User: The target is glutaredoxin from a Eubacteriaceae bacterium.

Target sequence: MKKVTIYSADACPWCVRAKRLMDANDIKYDEIKLEFDSKEFDELVERTKMQTVPQIFFGDELIGGFPELQAIVDQGKFEEMIK

Starting antibody Fv: VH: DVQLQESGPSLVKPSQTLSLTCSVTGDSITLNRWSWIRKFPGNRLEYMGYVDPYGYAYYNPSLKSRISITRDTSKNQYYLDLNSVTTEDTATYYCANHRLNYWGQGTLVTVSA VL: DIVLTQSPATLSVTPGNSVSLSCRASQSVSNNLHWYQQKSHESPRLLIKYISTRVSGIPSRFSGSGSGTDFTLSINSVETEDFGMYFCQQGKQLPKTFGGGTKLEIK

Co-folded model of the target and the binder:
């Protein structure tokens, strides 16, 4: 089973929504909280080319943010993608 | 190769609303935070605020009652409205990305009767 | 707001000599301190991010150092193209703030 990781920041409503969606579907995840204006966040952006939070990974694969997670859950594809 | 370009009037009368447009190319407006900064005569820079990928804005408390930052995702543009201007709002206005490593060329706005 | 105080306000230098520009923060900004150059009629240009990381394309004669509240931009062997304004900027706390600037001018 691949690990679910969410990179998040404080004062991020879509990060809150993503975590609530995962909680409601009994999806376990690790949260890495970054300061939005930090070197660590800049390094994440350089890897992913994604400028915003949340950034959600299944294992090493970037899924995207809240809309991408919502679509996977709504389509019932989570279990197949986490294998 | 993100590029930003400010546009709008160069002269605004006191008590009116200063309105500027930033046109963004090379990135989607929905994929970043986008900021406004101004530089006063005498070289003082002031961070004014941003609009985020979801349409929410942050405003510098010093401008809170007068400032609005909005966007139009279909045009890939975001906007500054500054209400009730005075001559003290005369400055060069810049749009920039959130990390402040891409800036527009700047536009001088003079507030004068 | 976090106040950034830059000194000196003006620094006169003969090309070929080295200079140091100071930025002091009113409270800790951790490593979230950045340096910009702005020449006449140009937009600010990011030189150094996070105290000491040179942005791609910035000459090696520019370097940054410091920690917490006390920061320095150093320019080894100033070239004629280096004259202009230099600003520090913190991003630790909103609103982001800038120092008052140091004007680097020819002696």
């Amino acid at each position: 089973m691949k690990k679910v990781t969410i990179y998040s920041a404080d004062a991020c409503p879509w990060c809150v929504r993503a975590k609530r969606l995962m909680d409601a579907n009994d999806i376990k995840y690790d949260e890495i909280k970054l300061e939005f204006d930090s070197k660590e966040f800049d390094e994440l952006v350089e890897r992913t080319k994604m400028q915003t939070v949340p950034q959600i990974f299944f294992g090493d694969e970037l899924i995207g943010g809240f809309p991408e997670l919502q679509a996977i859950v709504d389509q019932g594809k989570f279990e197949e993608m986490i294998k | 190769d993100v590029q930003l370009q400010e546009s709008g009037p160069s002269l605004v009368k006191p008590s009116q609303t200063l309105s500027l447009t930033c046109s963004v190319t090379g990135d989607s407006i929905t994929l970043n935070r986008w900021s406004w900064i101004r530089k006063f005569p005498g070289n003082r820079l002031e961070y004014m605020g941003y609009v985020d990928p979801y349409g929410y804005a942050y405003y510098n408390p010093s401008l809170k009652s007068r400032i609005s930052i909005t966007r139009d995702t279909s045009k890939n543009q975001y906007y500054l409205d500054l209400n009730s201007v005075t001559t003290e709002d005369t400055a060069t206005y810049y749009c920039a990305n959130h990390r402040l490593n891409y800036w527009g060329q700047g536009t001088l706005v003079t507030v004068s009767a | 707001d976090i106040v950034l105080t830059q000194s000196p306000a003006t620094l006169s230098v003969t090309p070929g000599n080295s200079v140091s520009l100071s930025c002091r923060a009113s409270q800790s900004v951790s490593n979230n301190l950045h340096w910009y150059q702005q020449k006449s009629h140009e937009s600010p240009r990011l030189l150094i991010k996070y105290i000491s990381t040179r942005v791609s394309g910035i000459p090696s004669r520019f370097s940054g150092s410091g920690s917490g509240t006390d920061f320095t931009l150093s320019i080894n062997s100033v070239e004629t193209e280096d004259f202009g304004m230099y600003f520090c900027q913190q991003g630790k706390q909103l609103p982001k703030t800038f120092g008052g600037g140091t004007k680097l001018e020819i002696k």

Reply: All structures and shifts in binding described here are computed predictions, unconfirmed by measurement.

User: Numbering each chain sequentially, with H: and L: for the binder's heavy and light chains and no prefix for the target, what happens to affinity with H:R99E+L:Y50Q?

Reply: Predicted affinity falls. Originally, H:Arg99 forms a salt bridge with Asp42. L:Tyr50 lies against Ser38, Lys39 and Asp42, hydrogen bonding to Asp42 and the backbone of the other two. The new design cannot be placed reliably. Glutamate may repel Asp42, and glutamine lacks the broad ring, but their effects are inseparable here.

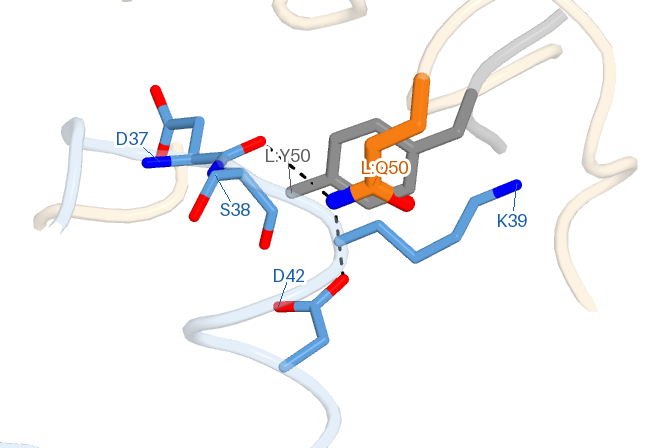
L:Y50Q beside Asp37, Ser38, Lys39 and Asp42, with the old side chain gray, the new one orange and target residues blue. The close-ups each come from a single predicted structure, whose polar contacts are dashed; the text follows the consensus of the predictions, so the two can differ.

User: Can I order H:N32L+L:Y50D without worrying about losing binding?

Reply: No, binding is expected to drop. H:Asn32, in the first heavy-chain loop, normally rests against Gln51, and no dependable arrangement emerges after the changes. Leucine may suit that polar neighbor poorly, while aspartate replaces the L:Tyr50 ring with negative charge near Asp42.

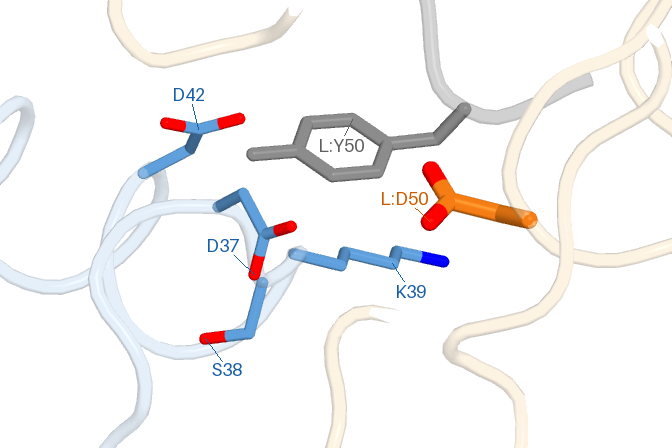
L:Y50D beside Asp37, Ser38, Lys39 and Asp42.

User: Would L:N32K+L:Y50L be worth keeping?

Reply: No, predicted binding declines. L:Asn32 hydrogen bonds to the Asp37 backbone, next to the stretch held by L:Tyr50. The new contacts are uncertain, but lysine may be too long for that bond, and leucine has no hydroxyl to offer.

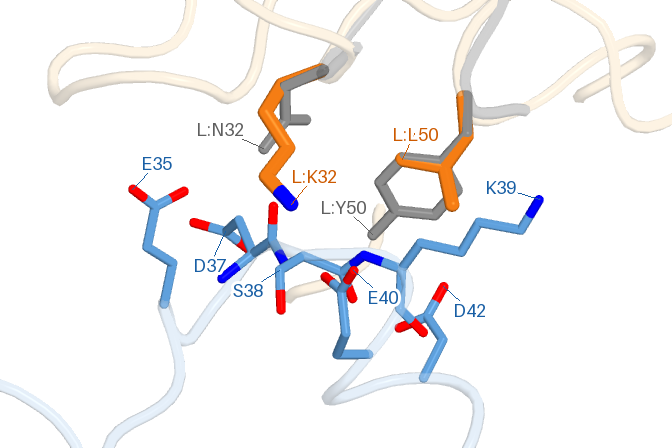
L:N32K+L:Y50L overlaid near Asp37, Ser38, Lys39 and Asp42.

User: Is H:L31P+H:R99H likely to strengthen binding?

Reply: No, it is predicted to weaken it. H:Leu31 only grazes Gln51 and Thr52, whereas H:Arg99 pairs with Asp42. The altered complex is unresolved. Histidine, shorter and mostly neutral, probably cannot maintain that pairing, and proline could also distort its loop.

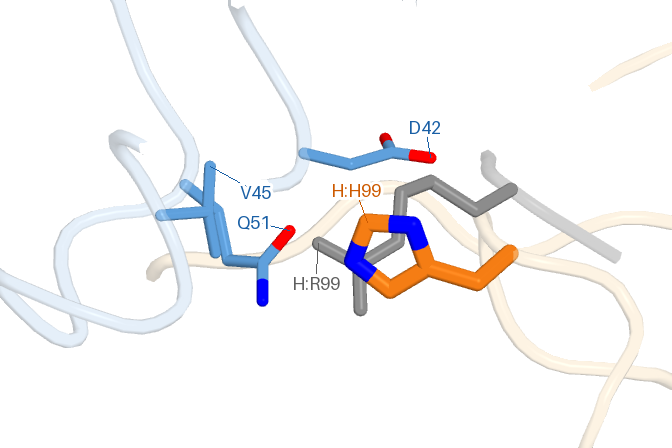
H:R99H beside Asp42, Val45 and Gln51.

User: Does H:Y54N+H:H98Y weaken the interaction?

Reply: Yes, the modelled interaction weakens. H:Tyr54 leans on Trp14, while H:His98 sits against Phe36 and hydrogen bonds to Asp37. With no trustworthy new structure, I can only suggest that asparagine sacrifices aromatic packing or that tyrosine crowds the histidine's site.

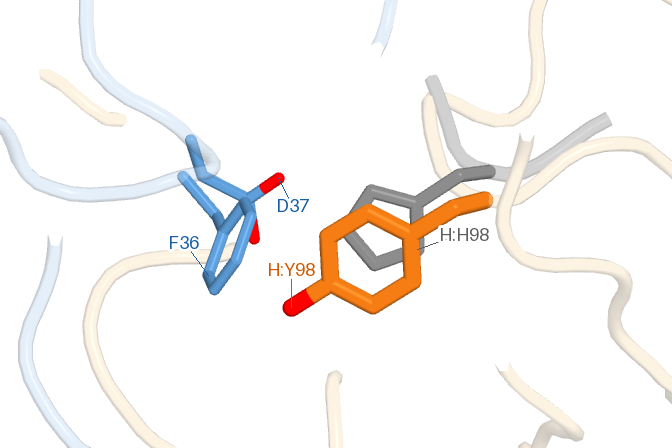
H:H98Y beside Phe36 and Asp37.

User: True or false: with H:Y56F, the binder no longer binds as well as the incumbent.

Reply: False; it is predicted to bind about as well. Neither ring makes lasting target contact from this spot in the second heavy-chain loop, so the hydroxyl seems dispensable. The starting design remains the incumbent.

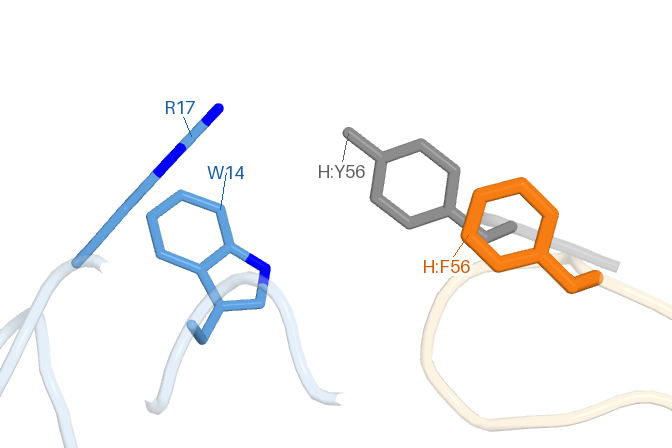
H:Y56F shown with Trp14 and Arg17.

User: What happens to affinity when H:N32R is introduced?

Reply: Computed affinity falls. Asparagine fits against Gln51, but the arginine design finds no clear placement. Extra length or positive charge may be unwelcome here.

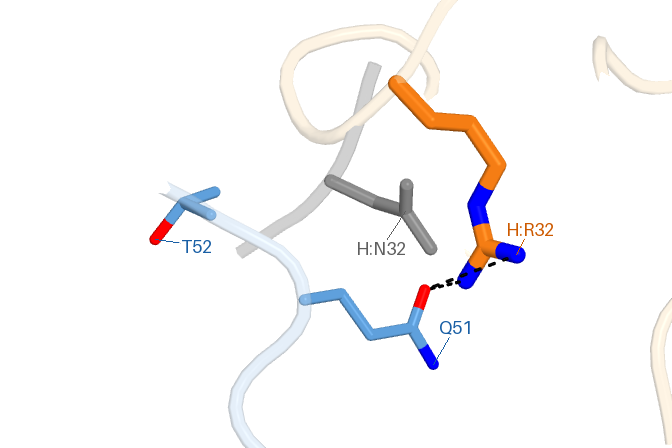
H:N32R beside Gln51 and Thr52.

User: Can I order H:Y54F+H:R99H without risking binding?

Reply: No, expect binding to drop. These changes affect the Trp14 packing and the Asp42 salt bridge, leaving the geometry uncertain. Phenylalanine retains a ring, and both designs containing H:R99H fare worse, so I suspect the histidine, though neither isolates it.

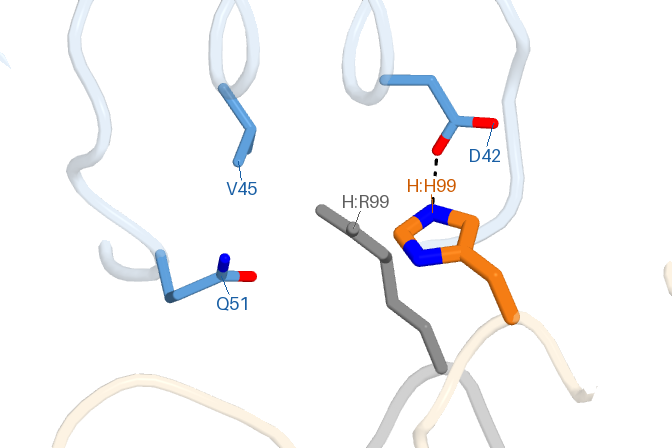
H:R99H shown with Asp42, Val45 and Gln51.

User: If L:K96L were adopted, would it be worth keeping?

Reply: No, modelled binding declines. L:Lys96, in the third light-chain loop, forms a salt bridge with Asp37. Where leucine would sit is unclear, but it cannot pair with that charge, which plausibly explains the loss.

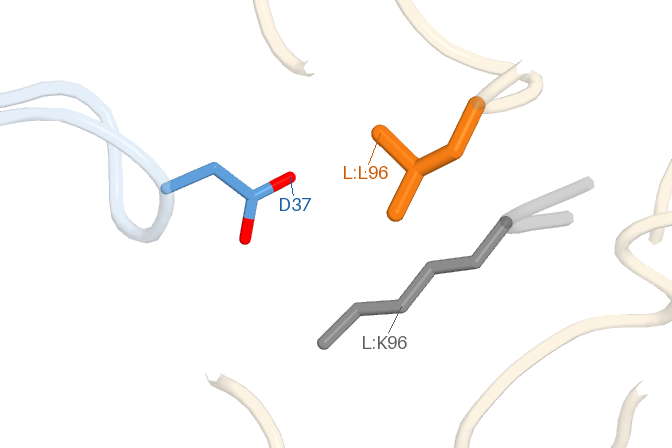
L:K96L beside Asp37.

User: Is H:N32D likely to strengthen binding?

Reply: Yes, that is the prediction, and this design becomes the incumbent. The binder shifts, and H:Asp32 brushes Phe36 instead of resting on Gln51. H:Thr30 gains a hydrogen bond to Trp14, and H:Leu31 settles against Trp14 and Thr52, while L:Tyr50 loses its hydrogen bond to Asp42. The benefit may come from this repositioning. Alongside the leucine and arginine designs, it suggests a preference for a short, polar side chain.

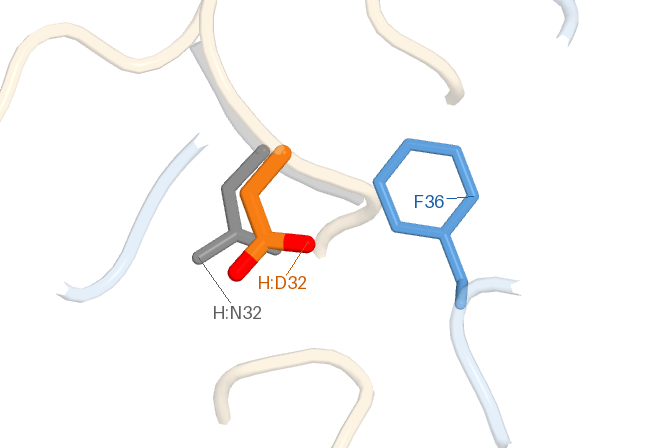
H:N32D near Phe36, with the binders superimposed.

User: Does adding H:R33S+H:D52E weaken the interaction?

Reply: Yes, the predicted interaction weakens. In the incumbent, H:Arg33 lies against Phe36 and H:Asp52 just reaches Ala11. The new design has no convincing fit. Serine may be too short to cover Phe36, or glutamate too long for its space.

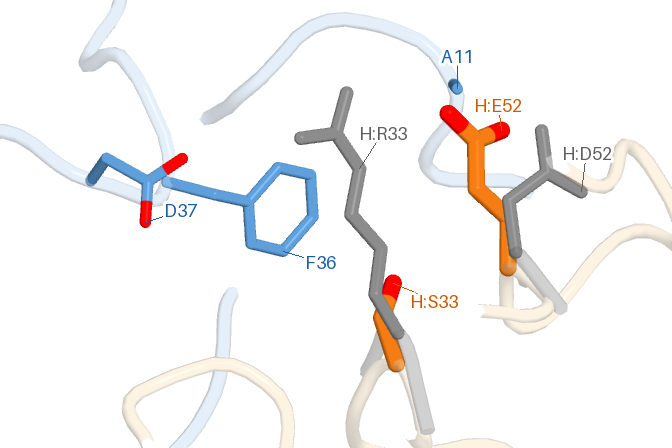
H:R33S+H:D52E overlaid near Ala11, Phe36 and Asp37.

User: True or false: with H:P53E+H:Y56N, the binder no longer binds as well as the incumbent.

Reply: False; it is predicted to bind far better, and both changes carry forward. H:Pro53 sits against Ala11 and Pro13, whereas H:Glu53 meets Thr52. H:Asn56, like the tyrosine, has no persistent target contact.

Elsewhere, H:Asp32 now meets Gln51, H:Tyr54 rests on Trp14 again, and H:Arg99 adds a salt bridge to Glu46. The recently gained H:Thr30 bond and H:Leu31 packing disappear. Removing proline may let the loop settle more favorably, but neither change can be credited alone.

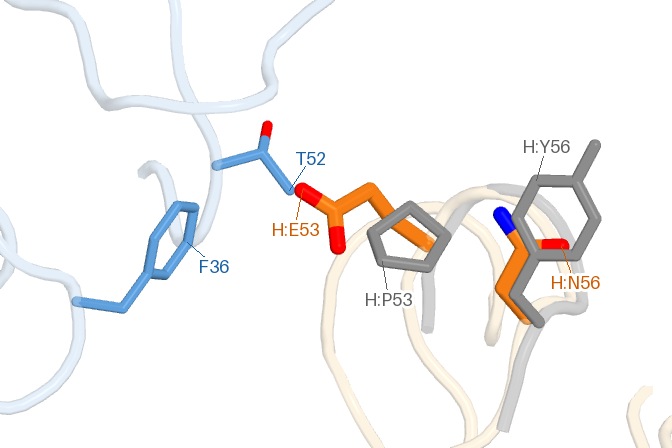
H:P53E+H:Y56N with Phe36 and Thr52, the binders superimposed.

User: What happens to affinity with H:R99S?

Reply: Predicted affinity falls sharply. From the third heavy-chain loop, H:Arg99 reaches a target helix, pairing with Asp42 and Glu46 while lying against Val45. Serine keeps no stable contact, apparently lacking both the reach and the charge this acidic patch calls for.

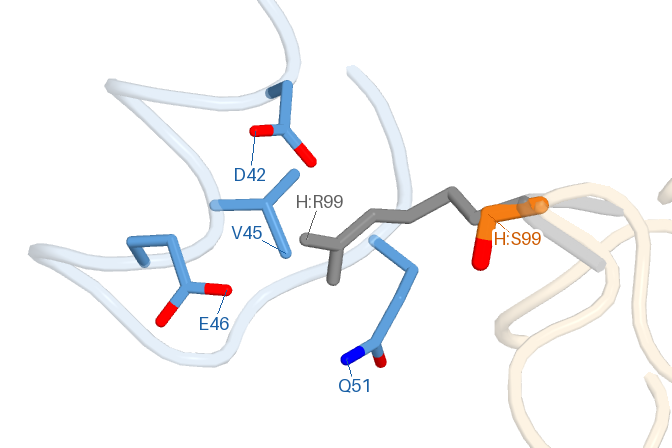
H:R99S beside Asp42, Val45, Glu46 and Gln51.

User: Can I order H:L31K+L:N31D without worrying about losing binding?

Reply: Yes, binding is expected to improve, making this the incumbent. H:Lys31 only skims Gln51 and Thr52, as leucine does, and L:Asp31 stays as marginal to Lys39 as asparagine. Attraction between L:Asp31 and Lys39 is conceivable, but the contacts do not explain the gain or show which change matters.

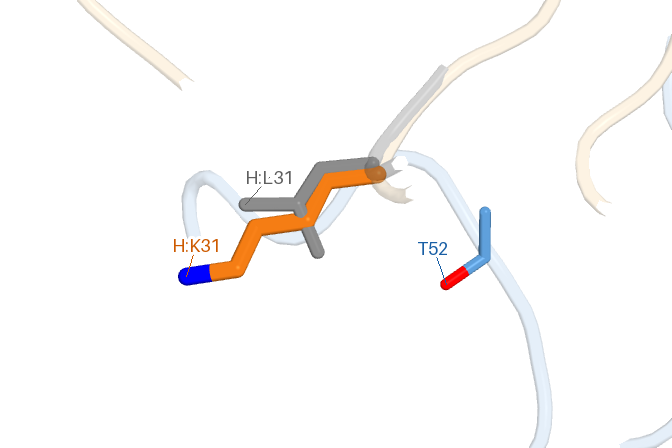
H:L31K beside Thr52.

User: Would H:R33K be worth keeping?

Reply: No, computed binding declines. Arginine presses against Phe36, which lysine hardly reaches. The salt bridge from L:Lys96 to Asp37 also goes, although L:Tyr50 gains a hydrogen bond to the Asp37 backbone. Since the charge is unchanged, arginine's length and flat end probably matter against the aromatic ring.

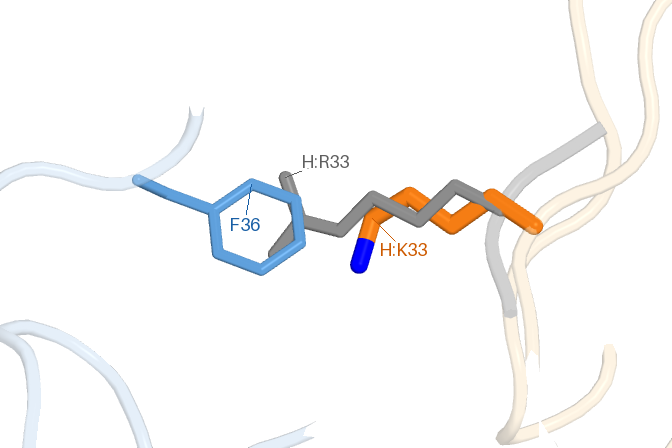
H:R33K beside Phe36.

User: Which design is best overall?

Reply: The one carrying H:L31K+H:N32D+H:P53E+H:Y56N+L:N31D. It is predicted to bind far better than the start, with a confidently modelled interface.

Its sequence: VH: DVQLQESGPSLVKPSQTLSLTCSVTGDSITKDRWSWIRKFPGNRLEYMGYVDEYGNAYYNPSLKSRISITRDTSKNQYYLDLNSVTTEDTATYYCANHRLNYWGQGTLVTVSA VL: DIVLTQSPATLSVTPGNSVSLSCRASQSVSDNLHWYQQKSHESPRLLIKYISTRVSGIPSRFSGSGSGTDFTLSINSVETEDFGMYFCQQGKQLPKTFGGGTKLEIK

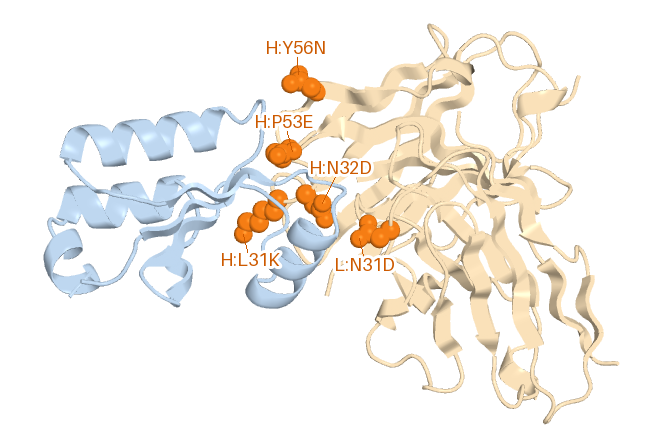
The final complex, with the target pale blue, the binder pale orange and side chains that differ from the start as orange spheres.

User: What does this target want from a binder?

Reply: The predictions favor long, positive side chains facing its acids: H:Arg99 and the framework residue L:Lys49 at Asp42 and Glu46, and L:Lys96 at Asp37. They also favor H:Arg33 against Phe36 and a short, acidic H:Asp32 by Gln51.

The best design retains aromatic rings at L:Tyr50, against Ser38, Lys39 and Asp42, and at H:Tyr54, against Pro13 and Trp14. Compact hydrogen-bonding residues, H:His98 and L:Asn32, hold Asp37, and H:Glu53 meets Thr52. These preferences are less certain because those positions change only in pairs, and L:Lys49 is never varied.

The predictions argue against removing the positive charges at H:Arg99 or L:Lys96, giving up the L:Tyr50 ring, putting a long, basic residue in place of H:Asp32, or assuming lysine can stand in for H:Arg33.